# Designing an antibody against an archaeal thioredoxin-like protein

A surface that mixes exposed hydrophobic side chains with charged ones poses a chemical problem: a binder must cover the greasy patches without stranding a charge away from water. Here the surface belongs to a thioredoxin-like fold domain-containing protein from Archaea, and the binder is an antibody Fv. Every structure and binding effect described is a computational prediction, with no measurement behind it.

Target sequence: MKIEVFHSDPPCKKCQKSSEIAKKVAEEFEDITVEDFGPNDGRFDELGIMMTPTTVIEEQILKQGGVPREEEVRKAIQKFKGD

Starting design: VH: EVQLVESGGGLVQPGGSLRLSCAASGFTFSEYATHWVRQAPGKGLEWVASIMLHGGRTSYADSVKGRFTISADTSKNTAYLQMNSLRAEDTAVYYCARSGAGDDDDDNLFFIYWGQGTLVTVSS VL: DIQMTQSPSSLSASVGDRVTITCRASQSIFDNLAWYQQKPGKAPKLLIYSADILGSGVPSRFSGSRSGTDFTLTISSLQPEDFATYYCQQTVNVSLTFGQGTKVEIK

Structure prediction before any mutation:
Amino acid sequence: MKIEVFHSDPPCKKCQKSSEIAKKVAEEFEDITVEDFGPNDGRFDELGIMMTPTTVIEEQILKQGGVPREEEVRKAIQKFKGD
Amino acid sequence: EVQLVESGGGLVQPGGSLRLSCAASGFTFSEYATHWVRQAPGKGLEWVASIMLHGGRTSYADSVKGRFTISADTSKNTAYLQMNSLRAEDTAVYYCARSGAGDDDDDNLFFIYWGQGTLVTVSS
Amino acid sequence: DIQMTQSPSSLSASVGDRVTITCRASQSIFDNLAWYQQKPGKAPKLLIYSADILGSGVPSRFSGSRSGTDFTLTISSLQPEDFATYYCQQTVNVSLTFGQGTKVEIK
């Protein structure tokens, strides 16, 4: 399972917090990877990202233009693991 | 206090042009997104355009692509909507709105702050 | 684009009734949904964000919930001032989309 965090260059304060939250919550589960992407990565255009920070799980935007809550990340992981 | 004030609405003929302004105060304008949302008489809300001032990205509804341009002047804390090639179906009240919740970590694409709207009428 | 299908388009109810309005997203949006109230001649007012979080100053008779891609706005005891049109909005993509609205009329 992959979580992707999209950030500005240099990463903004909220960008750093989104990455920290994603990594923290991912440690509660097995087989979760968290990757960070800057604006020079074509991944932005592939997913239609317009704002940073943006958090993506399994090709679906979890939160765009803000920091997700830990509970939001946890519920999203549980959703995909329960599928 | 966060305030958004629209201006520049009026009566215009089909094929004409009009520029709307959204004057912002009470927040750091360059750190937020500004949006235009319109409402035709007796109809629902329709998103028109957005400008993400942090990062410079813009987005438009299909109904206005190629005709409308959203822009901003951060030195004046003002967003603009340039409307060209106007049609009767563009008749609406135009609202500007700011997304997100200021100091919250949960900045999102919902609108706490709206202007009062400015009426654009496109009629022969 | 994410389509938001709102139901019903209108309803009539008496003061004190429990009212529910539903909104369905055409794809998963997680909890990224807002509800607005609009009275005639005024700008919309935020009621609910993140599916179930009450906006500042909004009466506690308003609540929101989610089940999959189905979202519900509930007014637990309808008041005369709740006569308005209600809109849902997805808050996940910048190509923002609103539901078509639900007009609530007081009998």

Binder residues are marked HC (heavy chain) or LC (light chain) and numbered sequentially along each chain; unmarked residues belong to the target. Each mutant is built from, and compared with, the working design, the best so far.

## Mutant 1

HC D107K replaces a CDR-H3 aspartate that pairs with K14 and bonds to the G66 backbone. It comes with HC R57A, which rests on M50; HC N108F, which skims K63–G65; and HC G102A, which has no steady partner.

Computed binding goes down sharply. HC F108 covers G65 and G66, but HC K107 finds no partner and HC A57 almost loses M50. Putting a positive charge where K14 had a negative partner plausibly contributes.

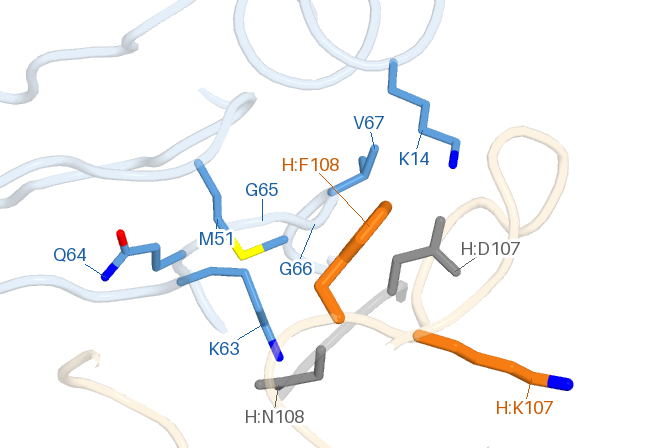
HC N108F and HC D107K near K14 and K63–V67, with old side chains gray, new ones orange and target residues blue. In every panel, a dashed line is a polar contact in that particular model; the text follows the consensus of the predictions, so the two can differ.

## Mutant 2

LC V92W enlarges a CDR-L3 residue that contacts I61 and bonds to Q64 through its backbone. HC D106L and HC N108G alter residues that only graze the region around K63.

The combination is predicted to destabilize the complex. LC W92 bonds to the I61 backbone but gives up Q64, perhaps because its bulk shifts the loop. The HC replacements remain marginal.

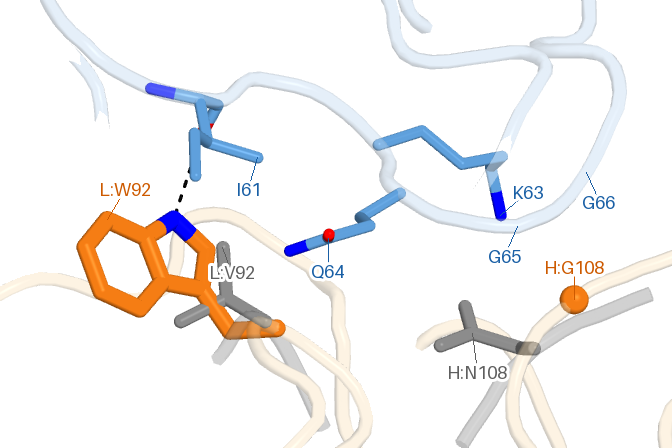
LC V92W and HC N108G beside I61 and K63–G66.

## Mutant 3

LC F30L alters the CDR-L1 ring lying against strand residues I57 and Q60–L62 and helix residues A76 and F80. Alongside it come LC V92I at I61, HC R57I at M50 and HC D105H at a salt bridge to K17.

Computed binding falls steeply. Both isoleucines preserve the old contacts, and HC D104 takes over K17, but LC L30 retains only L62. Leucine probably cannot span this patch as a flat ring does.

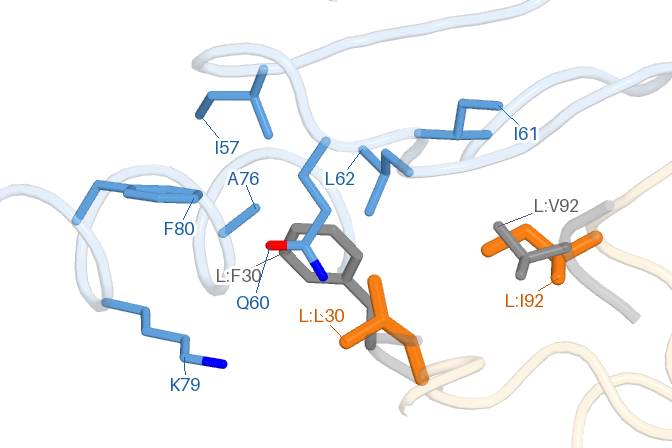
LC F30L and LC V92I with I57, Q60–L62, A76 and F80.

## Mutant 4

HC M52L changes a CDR-H2 contact with M51, HC D105Y replaces the partner of K17, and LC N32L removes an amide bonded to the L62 backbone.

A large destabilization is predicted. HC Y105 reaches K17, V67 and R69, HC L52 moves to M50, and LC L32 meets I61. However, leucine's side chain cannot hydrogen-bond to the strand, and HC D107 loses its bridge to K14. Either loss may outweigh the added packing.

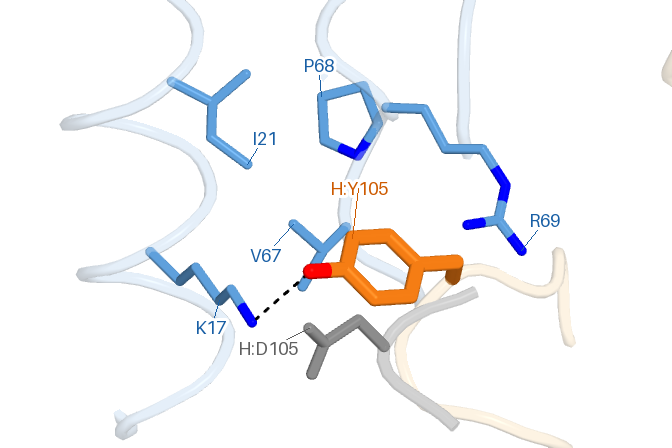
HC D105Y among K17, I21 and V67–R69.

## Mutant 5

HC D105Y again replaces the partner of K17, now with HC R57L at M50 and HC L109I, in CDR-H3, at M51.

Computed binding drops far below that of the working design. HC Y105 lies against I21, V67 and R69, HC L57 touches both methionines, and HC I109 meets M51 and Q64. These plentiful contacts do not explain the decline.

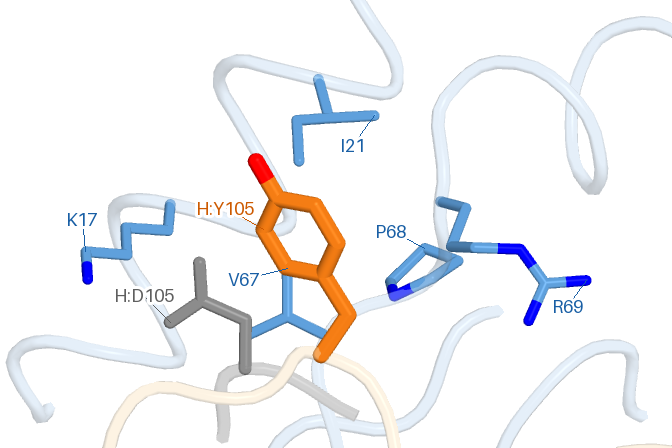
HC D105Y with K17, I21 and V67–R69.

## Mutant 6

HC R57T and HC S59D change CDR-H2 residues resting on M50. LC F30I replaces the ring between strand and helix, and LC I53V shortens a faint contact with R69.

The mutant is predicted to destabilize the complex severely, and its position on the target is too uncertain to interpret. Losing the ring or placing a carboxylate beside methionine could be costly, but both are conjectures.

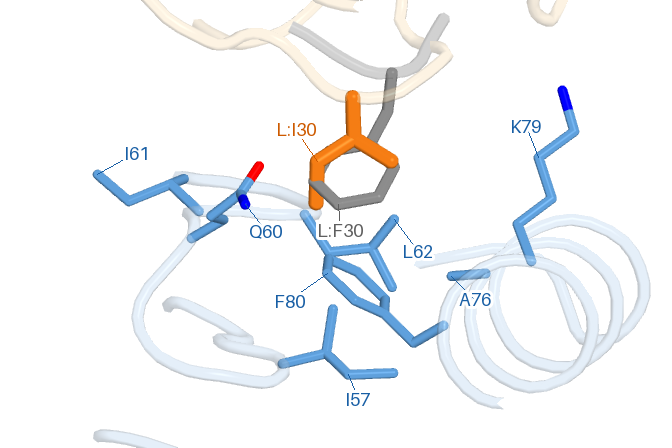
LC F30I and target residues I57, Q60–L62, A76 and F80.

## Mutant 7

HC D107L removes the charge paired with K14, LC V94K replaces a contact with M50, and LC S28Q lengthens a residue just within reach of Q60 and K79.

Computed binding goes down markedly. HC L107 only brushes G65, LC Q28 stays peripheral, and LC K94 turns to G48. LC L96 picks up M50 as HC R57 leaves it, suggesting a rearrangement that may fit less well.

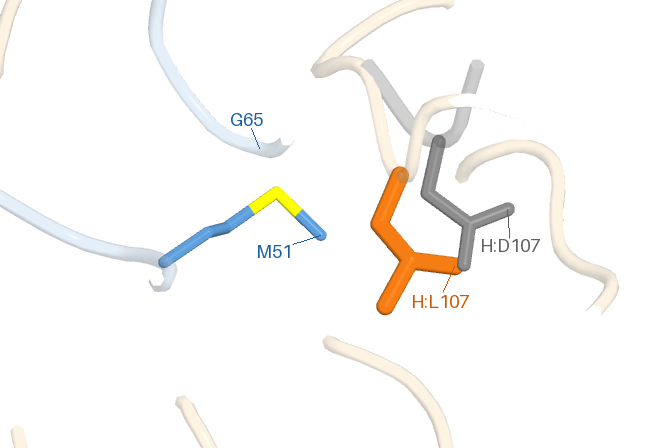
HC D107L near M51 and G65, with the old binder overlaid on the new pose.

## Mutant 8

LC F30W enlarges the ring between strand and helix, LC V92S shrinks the contact with I61, and HC M52L changes the contact with M51.

The predicted destabilization is large. HC L52 touches both methionines, but LC W30 favors the helix, keeping only L62 on the strand, and LC S92 retains just its backbone bond to Q64. Both LC positions release I61, a likely cost.

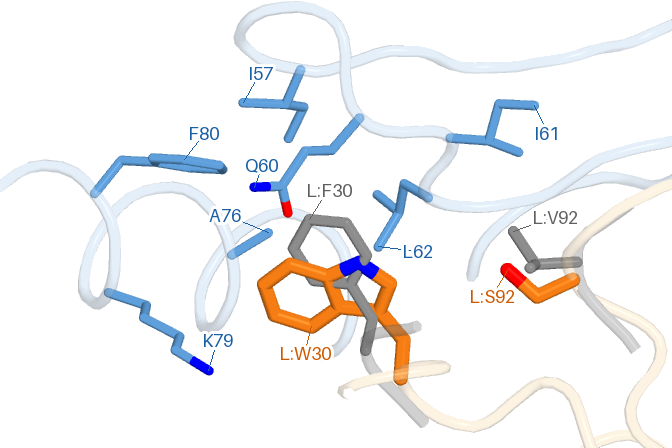
LC F30W and LC V92S near I61, L62, A76, K79 and F80.

## Mutant 9

HC M52E and HC S59K introduce charges at contacts with M51 and M50, respectively. HC D104E changes a residue whose backbone bonds to K14, and LC V92P one whose backbone bonds to Q64.

Computed binding declines greatly. HC E52 hydrogen-bonds to T52 and HC K59 stays on M50, but both backbone bonds disappear; proline has no amide hydrogen to donate. Stripping water from charges beside the methionines may add a penalty.

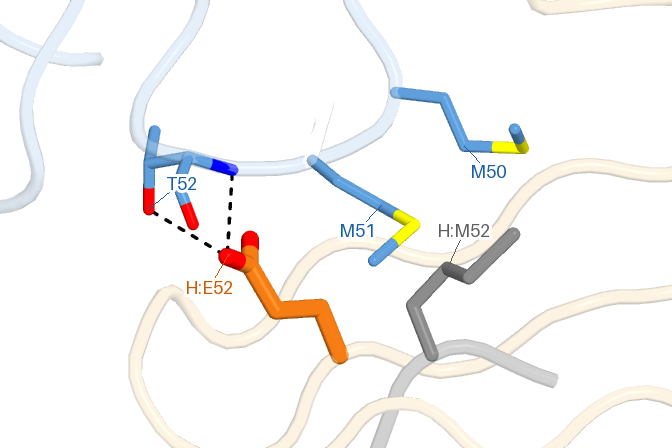
HC M52E beside M50, M51 and T52.

## Mutant 10

HC D105V and HC D107K replace the partners of K17 and K14. LC S28L adds bulk at a slight contact with Q60 and K79.

Together they are predicted to destabilize the complex. HC K107 reaches M51 and the G65 backbone, HC V105 grazes K14, and LC L28 leans on K79. These contacts apparently fail to repay the loss of both salt bridges.

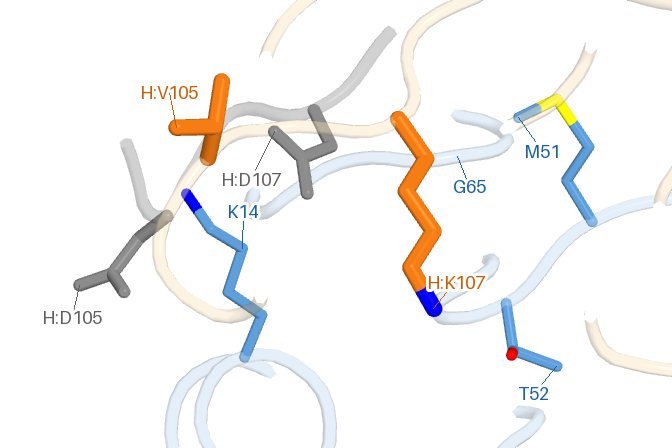
HC D107K and HC D105V near K14, M51 and G65, with the old binder overlaid on the new pose.

## Mutant 11

HC D105E lengthens the partner of K17. HC D106Y and HC N108G replace residues that skim K63 and its neighbors.

Computed binding goes up, and this becomes the working design. HC Y106 lies against R69, the backbones of HC Y106 and HC D107 bond to K63, and HC G108 pairs with the G65 backbone. HC E105 has no steady partner, while LC D31 trades K75 for R69. Glycine may let the loop settle closer, although its presence in mutant 2 shows that it guarantees no gain.

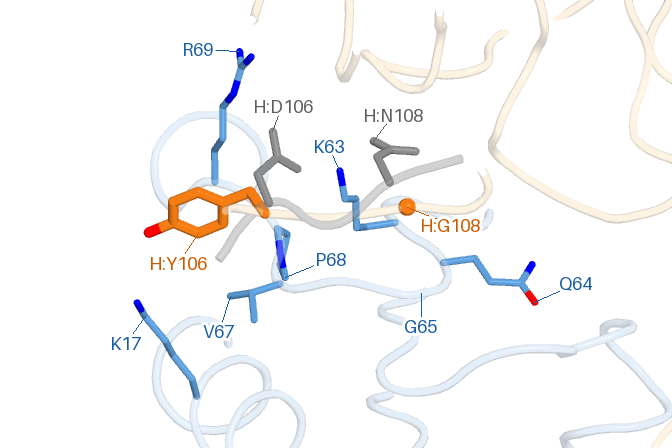
HC D106Y and HC N108G along K63–G65 and V67–R69.

## Mutant 12

HC M52N changes a residue now touching M50–T52, and HC Y106H changes the ring on R69. HC D107G removes the side chain paired with K14, while LC F30Y adds a hydroxyl to the ring on Q60–L62 and A76.

These mutations are predicted to stabilize the complex, and all carry forward into the working design. HC N52 bonds to the M50 backbone, LC Y30 bonds to Q60, and HC H106 stays on R69. HC G107 keeps its backbone bond to K63, which also gains LC D31 and LC N32 as partners. The K14 bridge is therefore dispensable here, perhaps offset by this polar network.

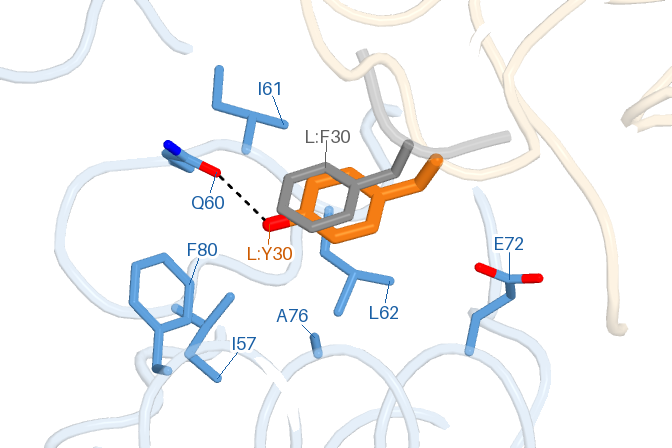
LC F30Y with Q60–L62, E72 and A76.

## Mutant 13

HC S50K lengthens a residue grazing M50, HC G108Y adds a ring beside K63–G65, and HC L109V shortens the contact with M51 and Q64.

Computed binding goes down drastically, and no reliable arrangement of the complex emerges. Crowding by the new ring is one possibility, consistent with phenylalanine at that position in mutant 1, but neither case isolates it.

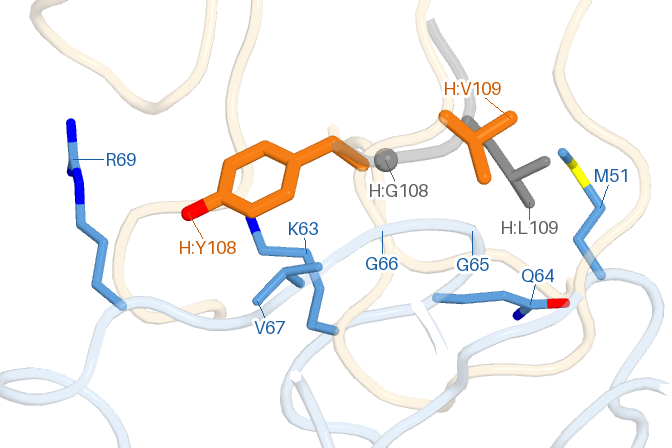
HC G108Y and HC L109V near M51 and K63–V67, with the mutant overlaid on the earlier design's pose.

## Mutant 14

LC D31S removes the charge paired with K63 and R69, and LC N32T replaces the amide bonded to L62 and K63. LC N93H and LC V94P alter faint contacts with I61 and M50.

The complex is predicted to be much less stable. LC H93 meets I61 and LC P94 meets G48, but the shorter CDR-L1 side chains scarcely reach the target. Dismantling the network around K63 is the likeliest cause.

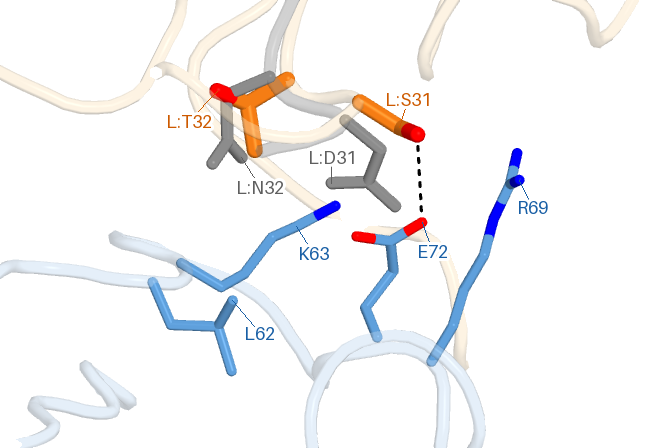
LC D31S and LC N32T facing L62, K63, R69 and E72.

## Mutant 15

LC Y30L replaces the ring on Q60–L62 and A76, HC L109A trims the contact with M51 and Q64, and HC I51L changes a residue grazing M50.

Computed binding falls a long way. HC A109 keeps both partners and HC L51 has none. LC L30 touches only L62 and K79, and neighboring LC D31 loses its salt bridges, suggesting that the ring also positions its loop.

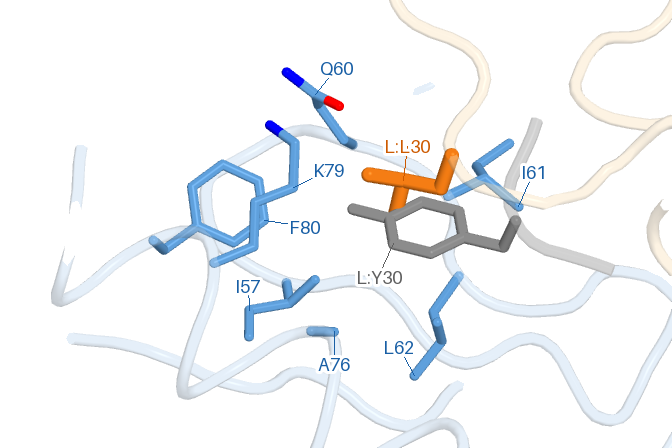
LC Y30L among Q60–L62, A76 and K79.

## Mutant 16

HC R57D reverses a charge that now pairs with D45, on a residue also contacting F44 and the P39 backbone. HC I51L, HC E105Y and LC N93I alter slight contacts with M50, V67 and I61, respectively.

The set is predicted to destabilize the complex. HC Y105 gains contacts with K14, K17 and V67, but HC D57 sits close to D45, where repulsion probably counts against it.

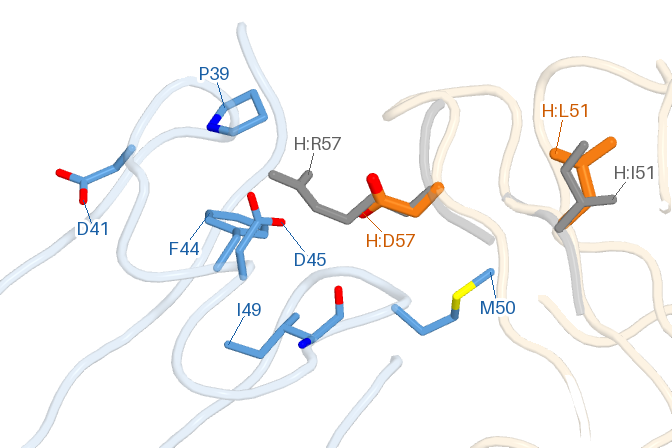
HC R57D and HC I51L near P39, F44, D45 and M50.

## Mutant 17

HC A33V, in CDR-H1, and HC S99N enlarge residues touching M51. HC T58I changes one grazing M50, and HC H106N removes the ring on R69.

Computed binding is essentially unchanged, so the working design stays. The methionine contacts persist, while HC N106 lets go of R69. That contact may be minor, or new bonds from HC G102 to K14 and LC N93 to L47 may compensate.

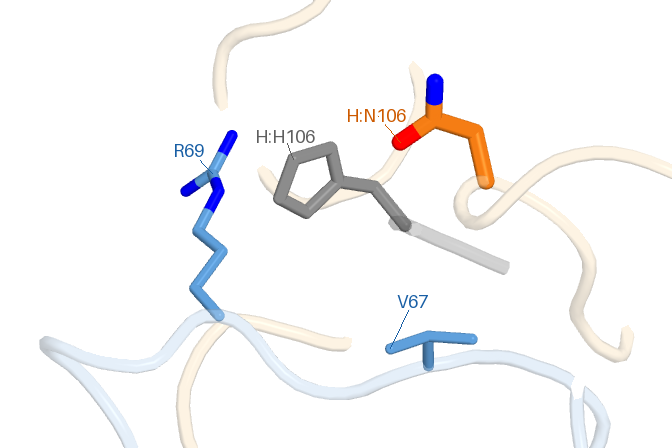
HC H106N beside V67 and R69.

## Mutant 18

HC R57H replaces the partner of P39, F44 and D45. HC I51A and LC S28T alter marginal contacts with M50 and K79.

Predicted stability holds about level, and the working design is retained. HC H57 touches F44 and M50 and hydrogen-bonds to D45, so a polar ring seems able to stand in for arginine.

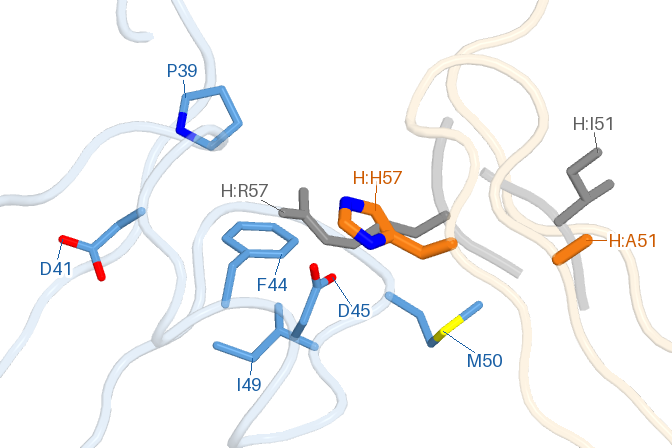
HC R57H and HC I51A near P39, F44, D45 and M50.

## What this target wants

The best design overall is mutant 12, with a confidently modelled interface and better computed binding than the start. It carries HC M52N, HC D105E, HC D106H, HC D107G, HC N108G and LC F30Y.

Final design: VH: EVQLVESGGGLVQPGGSLRLSCAASGFTFSEYATHWVRQAPGKGLEWVASINLHGGRTSYADSVKGRFTISADTSKNTAYLQMNSLRAEDTAVYYCARSGAGDDEHGGLFFIYWGQGTLVTVSS VL: DIQMTQSPSSLSASVGDRVTITCRASQSIYDNLAWYQQKPGKAPKLLIYSADILGSGVPSRFSGSRSGTDFTLTISSLQPEDFATYYCQQTVNVSLTFGQGTKVEIK

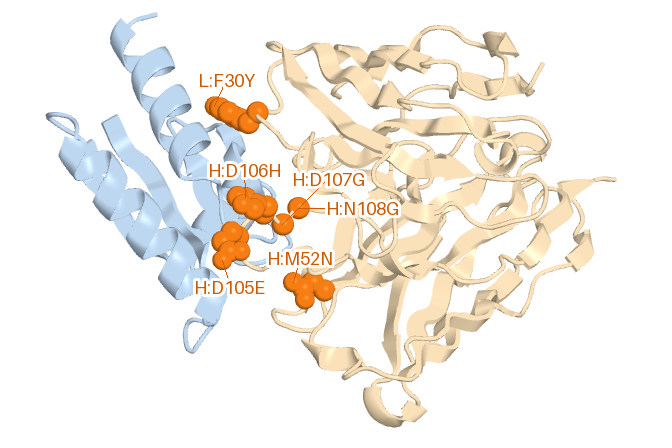
The final complex, with the target pale blue, the binder pale orange and side chains that differ from the start as orange spheres.

Because mutations always come in groups, individual preferences are inferences. Along the Q60–Q64 strand, the predictions favor tyrosine or phenylalanine at LC 30 and valine at LC 92 to cover I61 and L62. They also favor LC D31 and LC N32 as polar partners for K63, with further salt bridges from LC D52 to R69 and LC R66 to E72.

On the heavy chain, they favor glycines at HC 107 and HC 108 beside K63–G65, and uncharged residues around the methionines: HC L109 on M51, with HC N52 and HC S59 on M50. Arginine or histidine suits HC 57, facing F44 and D45.

The predictions argue against aliphatic residues or tryptophan at LC 30, large rings at HC 108, lysine at HC 107, a negative charge facing D45 and new charges beside the methionines. Above all, they disfavor extra bulk bought at the expense of the contacts along the strand.